A binder for this site on a Lachnospiraceae PqqD family protein faces two kinds of chemistry: helices bearing nonpolar side chains, and an adjoining polar stretch where acidic and basic groups sit close together. Burying the first is generally favorable, whereas burying the second requires replacing hydrogen bonds to water.

Target sequence: METCRRVKIAVRRHVMYKRRERPYQKIKNDTRTLVLAGDQKSIIILNETAFVIWETCDGLNLRELVKKILELYKLPEEEYQATIENDCQNILTYLAENGLIKEYH

Starting nanobody: QVQLVESGGGLVQPRGSLRLSCAASGFFLFIDSMSWYRQAPGKEREMVSTIRIKDGSTNYSDSVKGRFTISRDNAKNTVYLHMNSLKPEDTAVYYCNAEAAYANPWGQGTQVTVSS

The two are predicted to dock like this:
Amino acid sequence: METCRRVKIAVRRHVMYKRRERPYQKIKNDTRTLVLAGDQKSIIILNETAFVIWETCDGLNLRELVKKILELYKLPEEEYQATIENDCQNILTYLAENGLIKEYH
Amino acid sequence: QVQLVESGGGLVQPRGSLRLSCAASGFFLFIDSMSWYRQAPGKEREMVSTIRIKDGSTNYSDSVKGRFTISRDNAKNTVYLHMNSLKPEDTAVYYCNAEAAYANPWGQGTQVTVSS
């Protein structure tokens, strides 16, 4: 488990993310966004943070994205870097599975 | 994936007080808001209170304004509902809900019973 996770983290440091344009609509009187997934039939819902990650990740690798998120949230890197990296990776995986981004090298 | 665990329910006398807790797993600051809902037997689940995690702004249903206070402890990844001046009509299962990144998870619920 730990060894497999470390290998996955190392490989993903070289992964870049490309934002895919998808129709979306902010929900009236709500902070969430409805997005048409890449299959062109599923509707997914993103909160504000997930939407920001989708908008911001274009042309970045995970480390660069985490740095931007730490700056946006004014969080000390030393304390939060690992936690934010893990949660960003989970969100990016979800976005990729639904065709909102793609991965490349 | 965010998981939510409520606690703090119980039996209390009218005009009494109780504090509910909702602990969240995952990165708490990526949760945009957390809310308390309640459901009495035979009734629809209704919103009680909401707090935005990043700035702490709050909202309350009219039925609980002035009696209930929602608060957050970001260090513990936990939201509280402080309930004062409890009435028999506050008896319900109380549920925590989050606006997480791509999901809106619910906790299992905690029973609050105010004796009549």

All structures and binding outcomes here are computed, and none has been tested experimentally. Numbering is sequential along each chain rather than by an antibody scheme.

Initially, binder Phe30 in CDR1 nestles among target Ile53, Ile69, Ile84, Cys88 and Ile91. The CDR3 backbone hydrogen-bonds to target Asn47, and salt bridges join binder Arg52 and Glu99 to target Glu48 and Arg32, respectively. Each design modifies the best so far, the incumbent, and its substitutions are kept only if it does better.

The prediction for Leu29Ile/Asp32Gly is a loss in affinity. In CDR1, Leu29 has no steady contact, but Asp32 hydrogen-bonds to target Thr49 and the Glu48 backbone. The variant cannot be placed reliably, so blaming glycine's missing side chain is an inference.

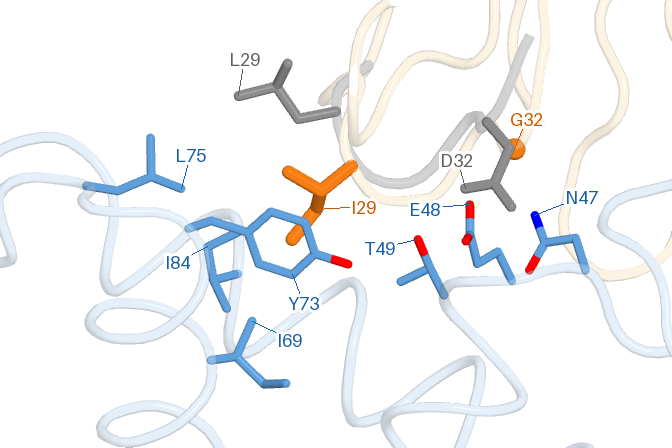
Leu29Ile/Asp32Gly near target Glu48, Thr49 and Tyr73, with old side chains gray, new ones orange and target residues blue. Throughout, dashed lines are the polar contacts of just the one model drawn; the description keeps to bonds found in a majority of the models.

Following Phe27Glu/Tyr102Asn, the modelled complex is less stable. The original rings, in CDR1 and CDR3, rest on target Asp87 and Tyr94. The new contacts are uncertain, but glutamate may repel that aspartate, and asparagine offers less packing surface.

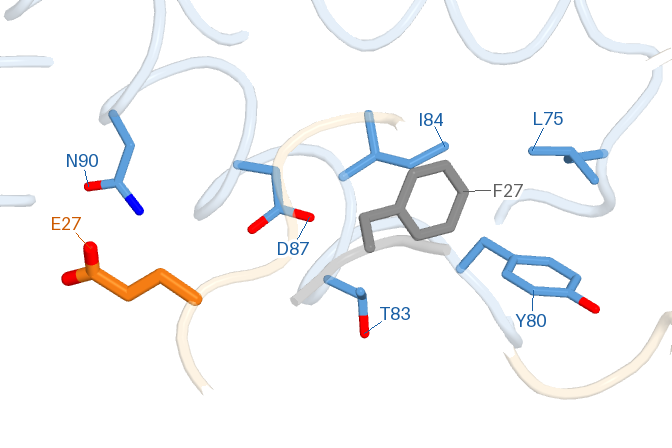
Phe27Glu, laid onto the earlier pose, near target Ile84 and Asp87.

For Glu99Arg/Tyr102Phe, predicted binding deteriorates. No dependable pose emerges, though reversing the charge at position 99 would turn attraction to target Arg32 into repulsion. The effect of losing the tyrosine hydroxyl cannot be separated out.

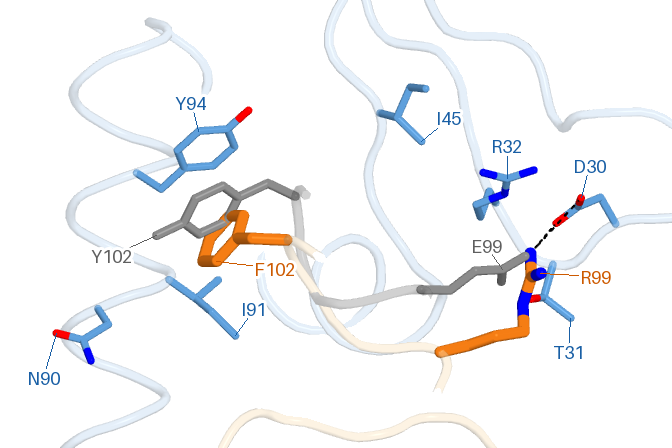
Glu99Arg/Tyr102Phe near target Arg32 and Tyr94.

Phe30Ser/Tyr102Ile brings a large predicted loss in affinity. The resulting geometry is unclear, but small, polar serine presumably cannot fill the space Phe30 occupies between the target's helices. Isoleucine also removes the ring lying against target Tyr94.

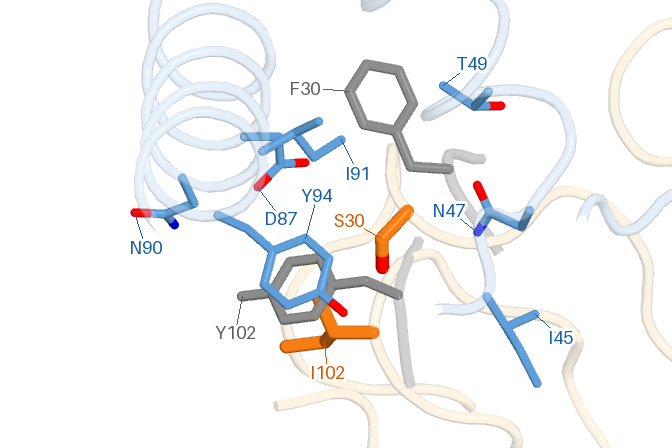
Phe30Ser/Tyr102Ile near target Thr49, Ile91 and Tyr94.

With Ile31Lys/Arg52Gly/Asn104Glu, the computed complex is far less stable, and its arrangement is uncertain. Ile31 only grazes target Asn47. Likelier costs are the loss of the CDR2 salt bridge to target Glu48 and the change at Asn104, a hydrogen-bond partner of target Arg32.

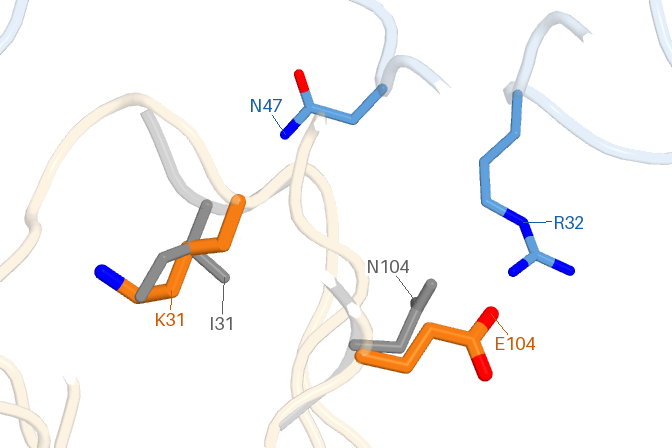
Ile31Lys/Asn104Glu, laid onto the earlier pose, near target Arg32 and Asn47.

Binding is expected to weaken for Glu99His/Asn104His. Both original CDR3 side chains engage target Arg32. Mostly neutral histidine would be a poor replacement in a salt bridge, although no trustworthy pose confirms this explanation.

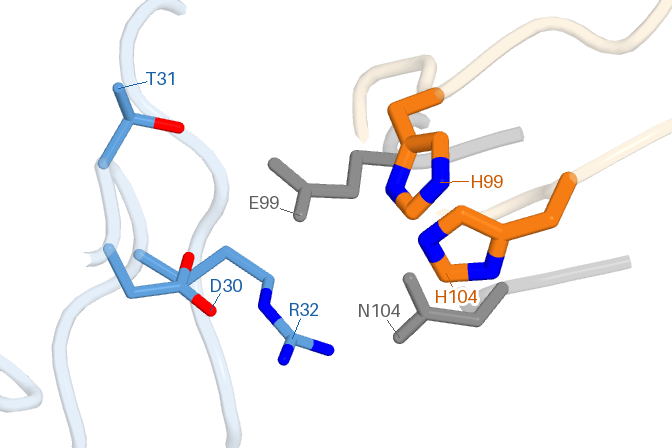
Glu99His/Asn104His near target Asp30, Thr31 and Arg32.

The prediction for Asp32His/Glu99Leu is a large loss in affinity. Two carboxylates disappear, one bonded to target Thr49, the other paired with target Arg32. The variant's placement is unresolved, but both loops plausibly lose polar anchors.

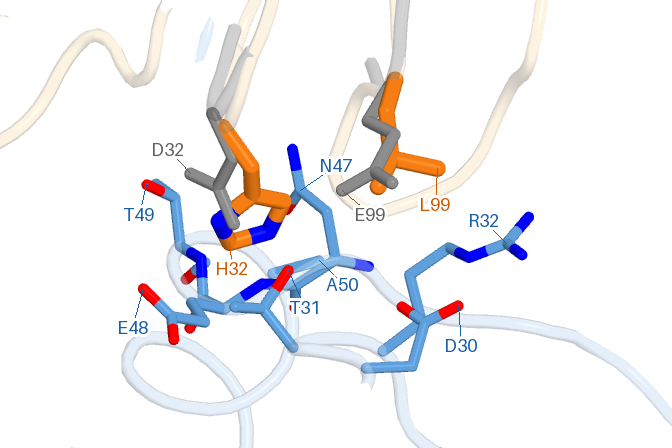
Asp32His/Glu99Leu, laid onto the earlier pose, near target Arg32, Glu48 and Thr49.

Following Lys54Arg/Glu99Asp/Asn104Arg, the modelled complex is more stable, and this design becomes the incumbent. In CDR2, Arg54 still lies against target Tyr73 but lacks lysine's hydrogen bond to target Thr49. Asp99 gives up the salt bridge to target Arg32 and the bond to target Thr31, while escaping the like charge of target Asp30. Arg104 leans on target Arg32 despite their shared charge. Reduced repulsion between acids may help, but the contacts do not readily explain the gain.

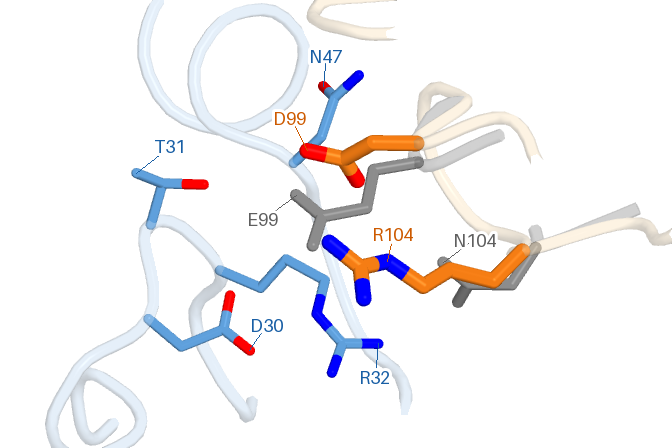
Glu99Asp/Asn104Arg near target Asp30, Thr31 and Arg32.

For Leu29Tyr/Ala100Tyr, predicted binding improves, and both substitutions carry forward. Whereas Leu29 merely brushes target Asp87, Tyr29 packs against target Tyr73 and Leu75, and binder Phe27 gains contacts with target Tyr80, Ile84 and Asp87. Tyr100 loses alanine's backbone bond to target Asn47 and makes only glancing contacts. Broader CDR1 packing is thus a plausible cause, though neither substitution is tested alone.

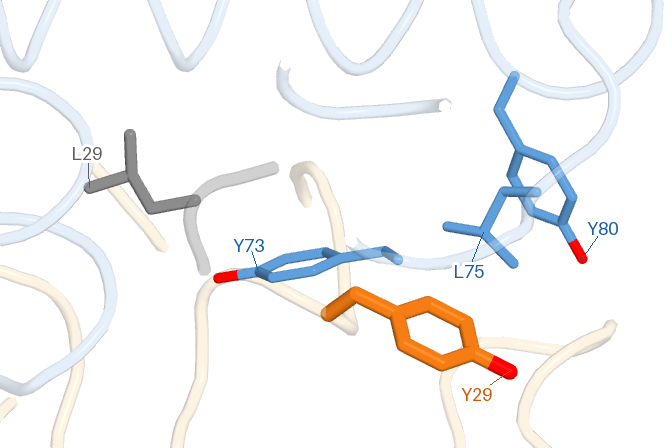
Leu29Tyr near target Tyr73, Leu75 and Tyr80, with the old binder laid onto the new pose.

Arg54Lys/Tyr102Leu gives a steep fall in predicted affinity. In the current incumbent, Arg54 bonds to target Glu48, Thr49 and Tyr73; lysine, with fewer hydrogen-bond donors, only packs against the last. Leu102 still reaches target Ile91 and Tyr94, but neighboring Ala101 loses its backbone bonds to target Asn47. Nonpolar contact apparently cannot compensate for these polar losses.

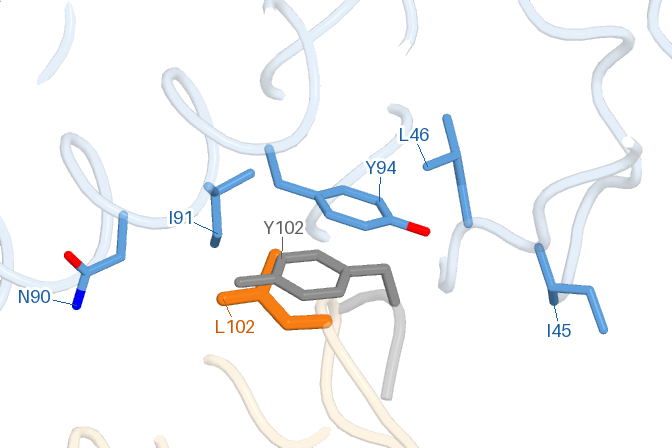
Tyr102Leu near target Asn90, Ile91 and Tyr94.

After Ala101Ile/Arg104Asn, the computed complex is much less stable. Ile101 keeps a backbone bond to target Asn47 and contact with target Ile91, but binder Tyr102 loses its hold on that isoleucine, perhaps through crowding. Asn104 finds no steady partner where arginine lay near target Arg32, and Arg54 loses its bond to target Thr49.

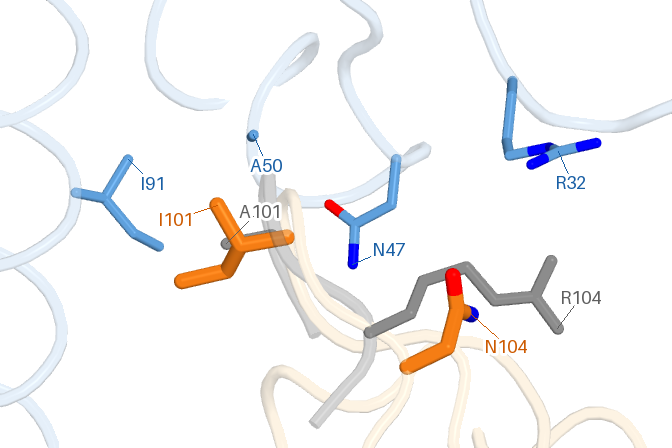
Ala101Ile/Arg104Asn near target Arg32, Asn47 and Ile91.

Binding is expected to improve for Ala101Pro/Tyr102Trp, which becomes the incumbent. Pro101 retains a backbone bond to target Asn47 and packing against target Ile91, while Trp102, like tyrosine, covers target Ile91 and Tyr94. Proline may stiffen CDR3 in a suitable shape, and the indole offers a broader face. Elsewhere, Tyr100 gains a backbone bond to target Asn47, Tyr29 meets target Tyr80, and Phe27 exchanges target Tyr80 and Ile84 for Asn90.

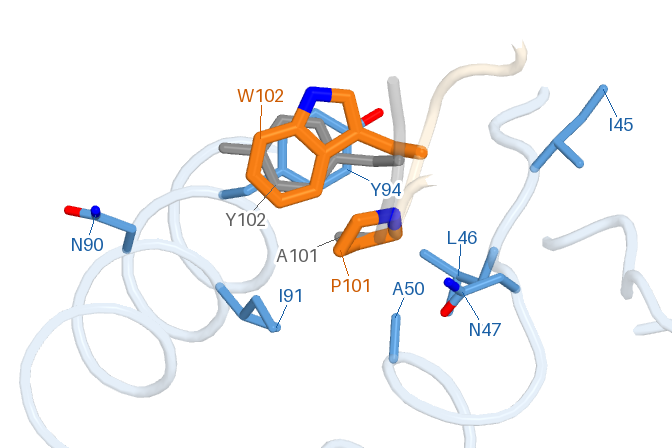
Ala101Pro/Tyr102Trp near target Asn47, Ile91 and Tyr94.

The prediction for Tyr29Glu/Pro101Ala is a large loss in affinity. Contacts do not explain it: Glu29 still touches target Tyr80, and Ala101 keeps proline's partners. The cost of partly burying a charge, or a looser CDR3, could be responsible.

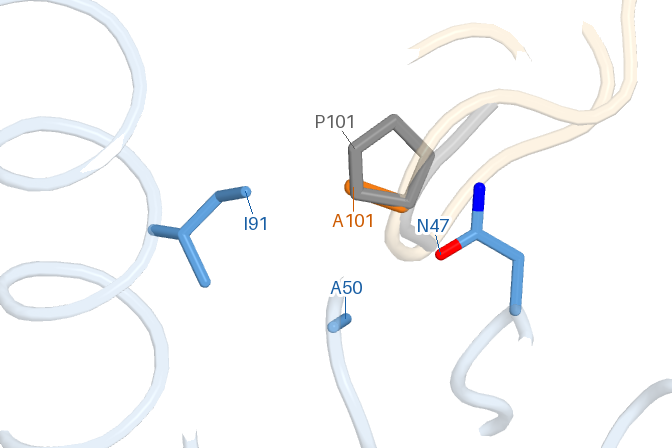
Pro101Ala near target Asn47, Ala50 and Ile91.

Following Asp32Glu/Arg52Ser/Tyr100Phe, the modelled complex is far less stable. Ser52 forfeits the salt bridge to target Glu48, and the longer Glu32 loses the bond to that residue's backbone while remaining near its charge. Phe100 preserves its backbone bond, although Tyr29 leaves target Tyr80. Uncompensated repulsion between the acids is a reasonable suspect.

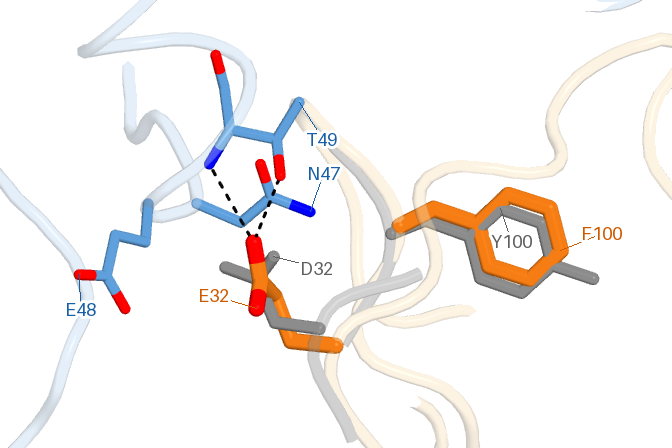
Asp32Glu/Tyr100Phe near target Asn47, Glu48 and Thr49.

For Phe28Thr/Pro101Ala, predicted binding deteriorates. Thr28 packs against target Asp87, which phenylalanine scarcely reaches, but Phe27 loses target Asn90 and Phe30 loses target Tyr73 and Ile84. Ala101 again keeps proline's contacts. Either disturbed CDR1 packing or added CDR3 flexibility may contribute.

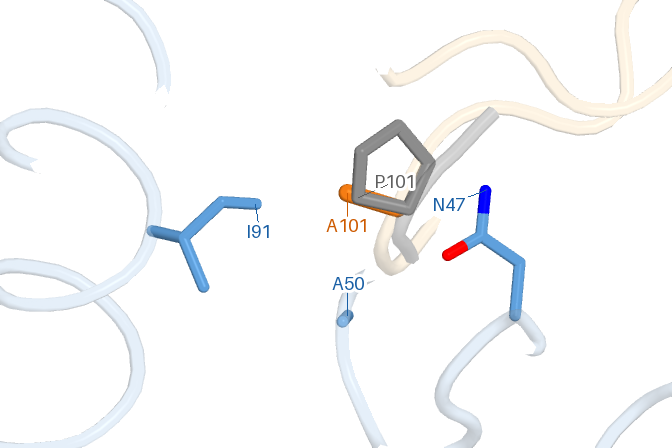
Pro101Ala beside target Asn47, Ala50 and Ile91.

Phe27Lys/Trp102Tyr lowers predicted affinity. Phe27 spans target Asp87, Asn90 and Ile91, whereas lysine only skims the aspartate despite its opposite charge. Tyr102 keeps tryptophan's partners with a smaller ring. New contacts from binder Phe28 and Tyr29 to target Asp87 seemingly fail to offset the reduced aromatic surface.

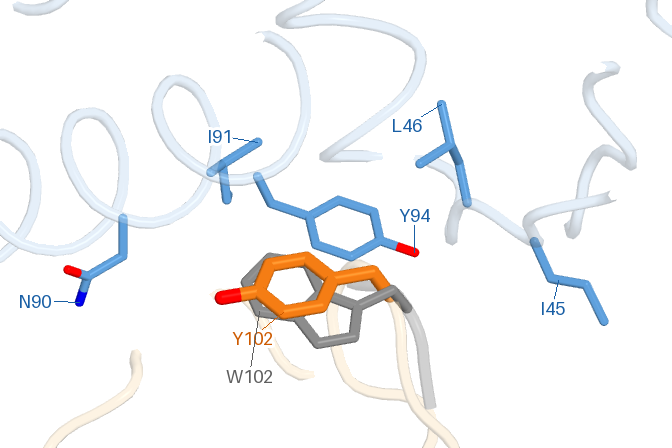
Trp102Tyr near target Ile91 and Tyr94.

With Pro101Gly/Arg104Ser, the computed complex is much less stable. Flexible glycine keeps its backbone bond but leaves target Ile91, and Tyr100 loses its bond to target Asn47. In this incumbent Arg104 forms a salt bridge with target Asp30, which serine cannot replace. CDR3 probably loosens at both points.

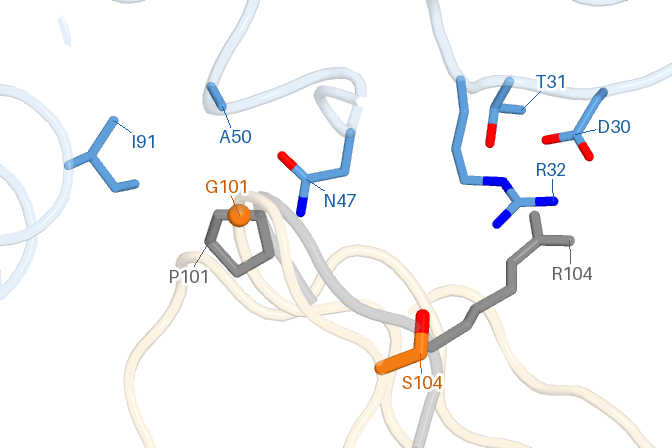
Pro101Gly/Arg104Ser near target Asp30, Arg32, Asn47 and Ile91.

Binding is expected to deteriorate sharply for Ile31Val/Arg104Leu. Valine loses only a faint contact with target Asn47, while leucine abandons both target Asp30 and Arg32. Arginine's removal is the likelier cause, although Ile31 could also support the shape of CDR1.

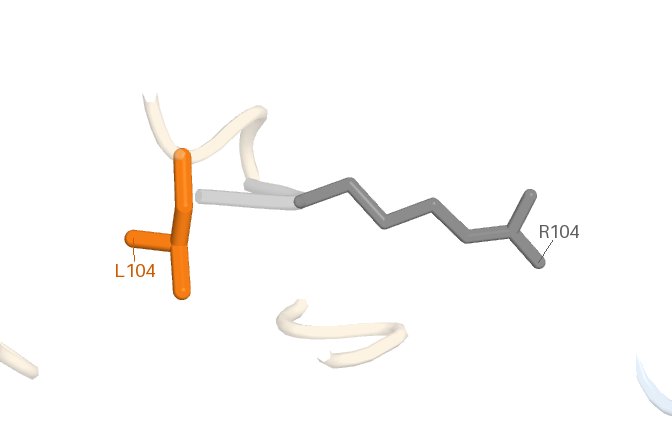
Arg104Leu, with the old binder laid onto the new pose and no target residue close enough to draw.

The best design overall carries Leu29Tyr/Lys54Arg/Glu99Asp/Ala100Tyr/Ala101Pro/Tyr102Trp/Asn104Arg. It is predicted to bind far better than the starting nanobody, with moderate confidence in the modelled interface.

Final sequence: QVQLVESGGGLVQPRGSLRLSCAASGFFYFIDSMSWYRQAPGKEREMVSTIRIRDGSTNYSDSVKGRFTISRDNAKNTVYLHMNSLKPEDTAVYYCNADYPWARPWGQGTQVTVSS

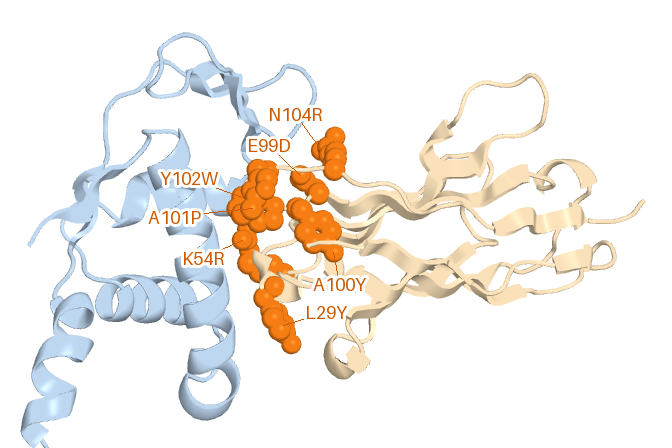
The final complex, with the target pale blue, the binder pale orange and side chains that differ from the start as orange spheres.

The predictions favor aromatic binder residues against the target's helices: Phe30 at the center, Phe27 and Tyr29 alongside it, and Trp102 over target Ile91 and Tyr94. They also favor a CDR3 backbone that bonds to target Asn47 through positions 99 to 101, with proline preferred at 101.

On the polar side, the favored binder has short acids at 32 and 99, Arg52 facing target Glu48, Arg54 against target Tyr73, and Arg104 within reach of target Asp30. Designs fare worse when they trade CDR1 rings for polar or charged groups, remove those acids, or replace those arginines. Because every design changes several residues, these preferences are better supported in combination than individually.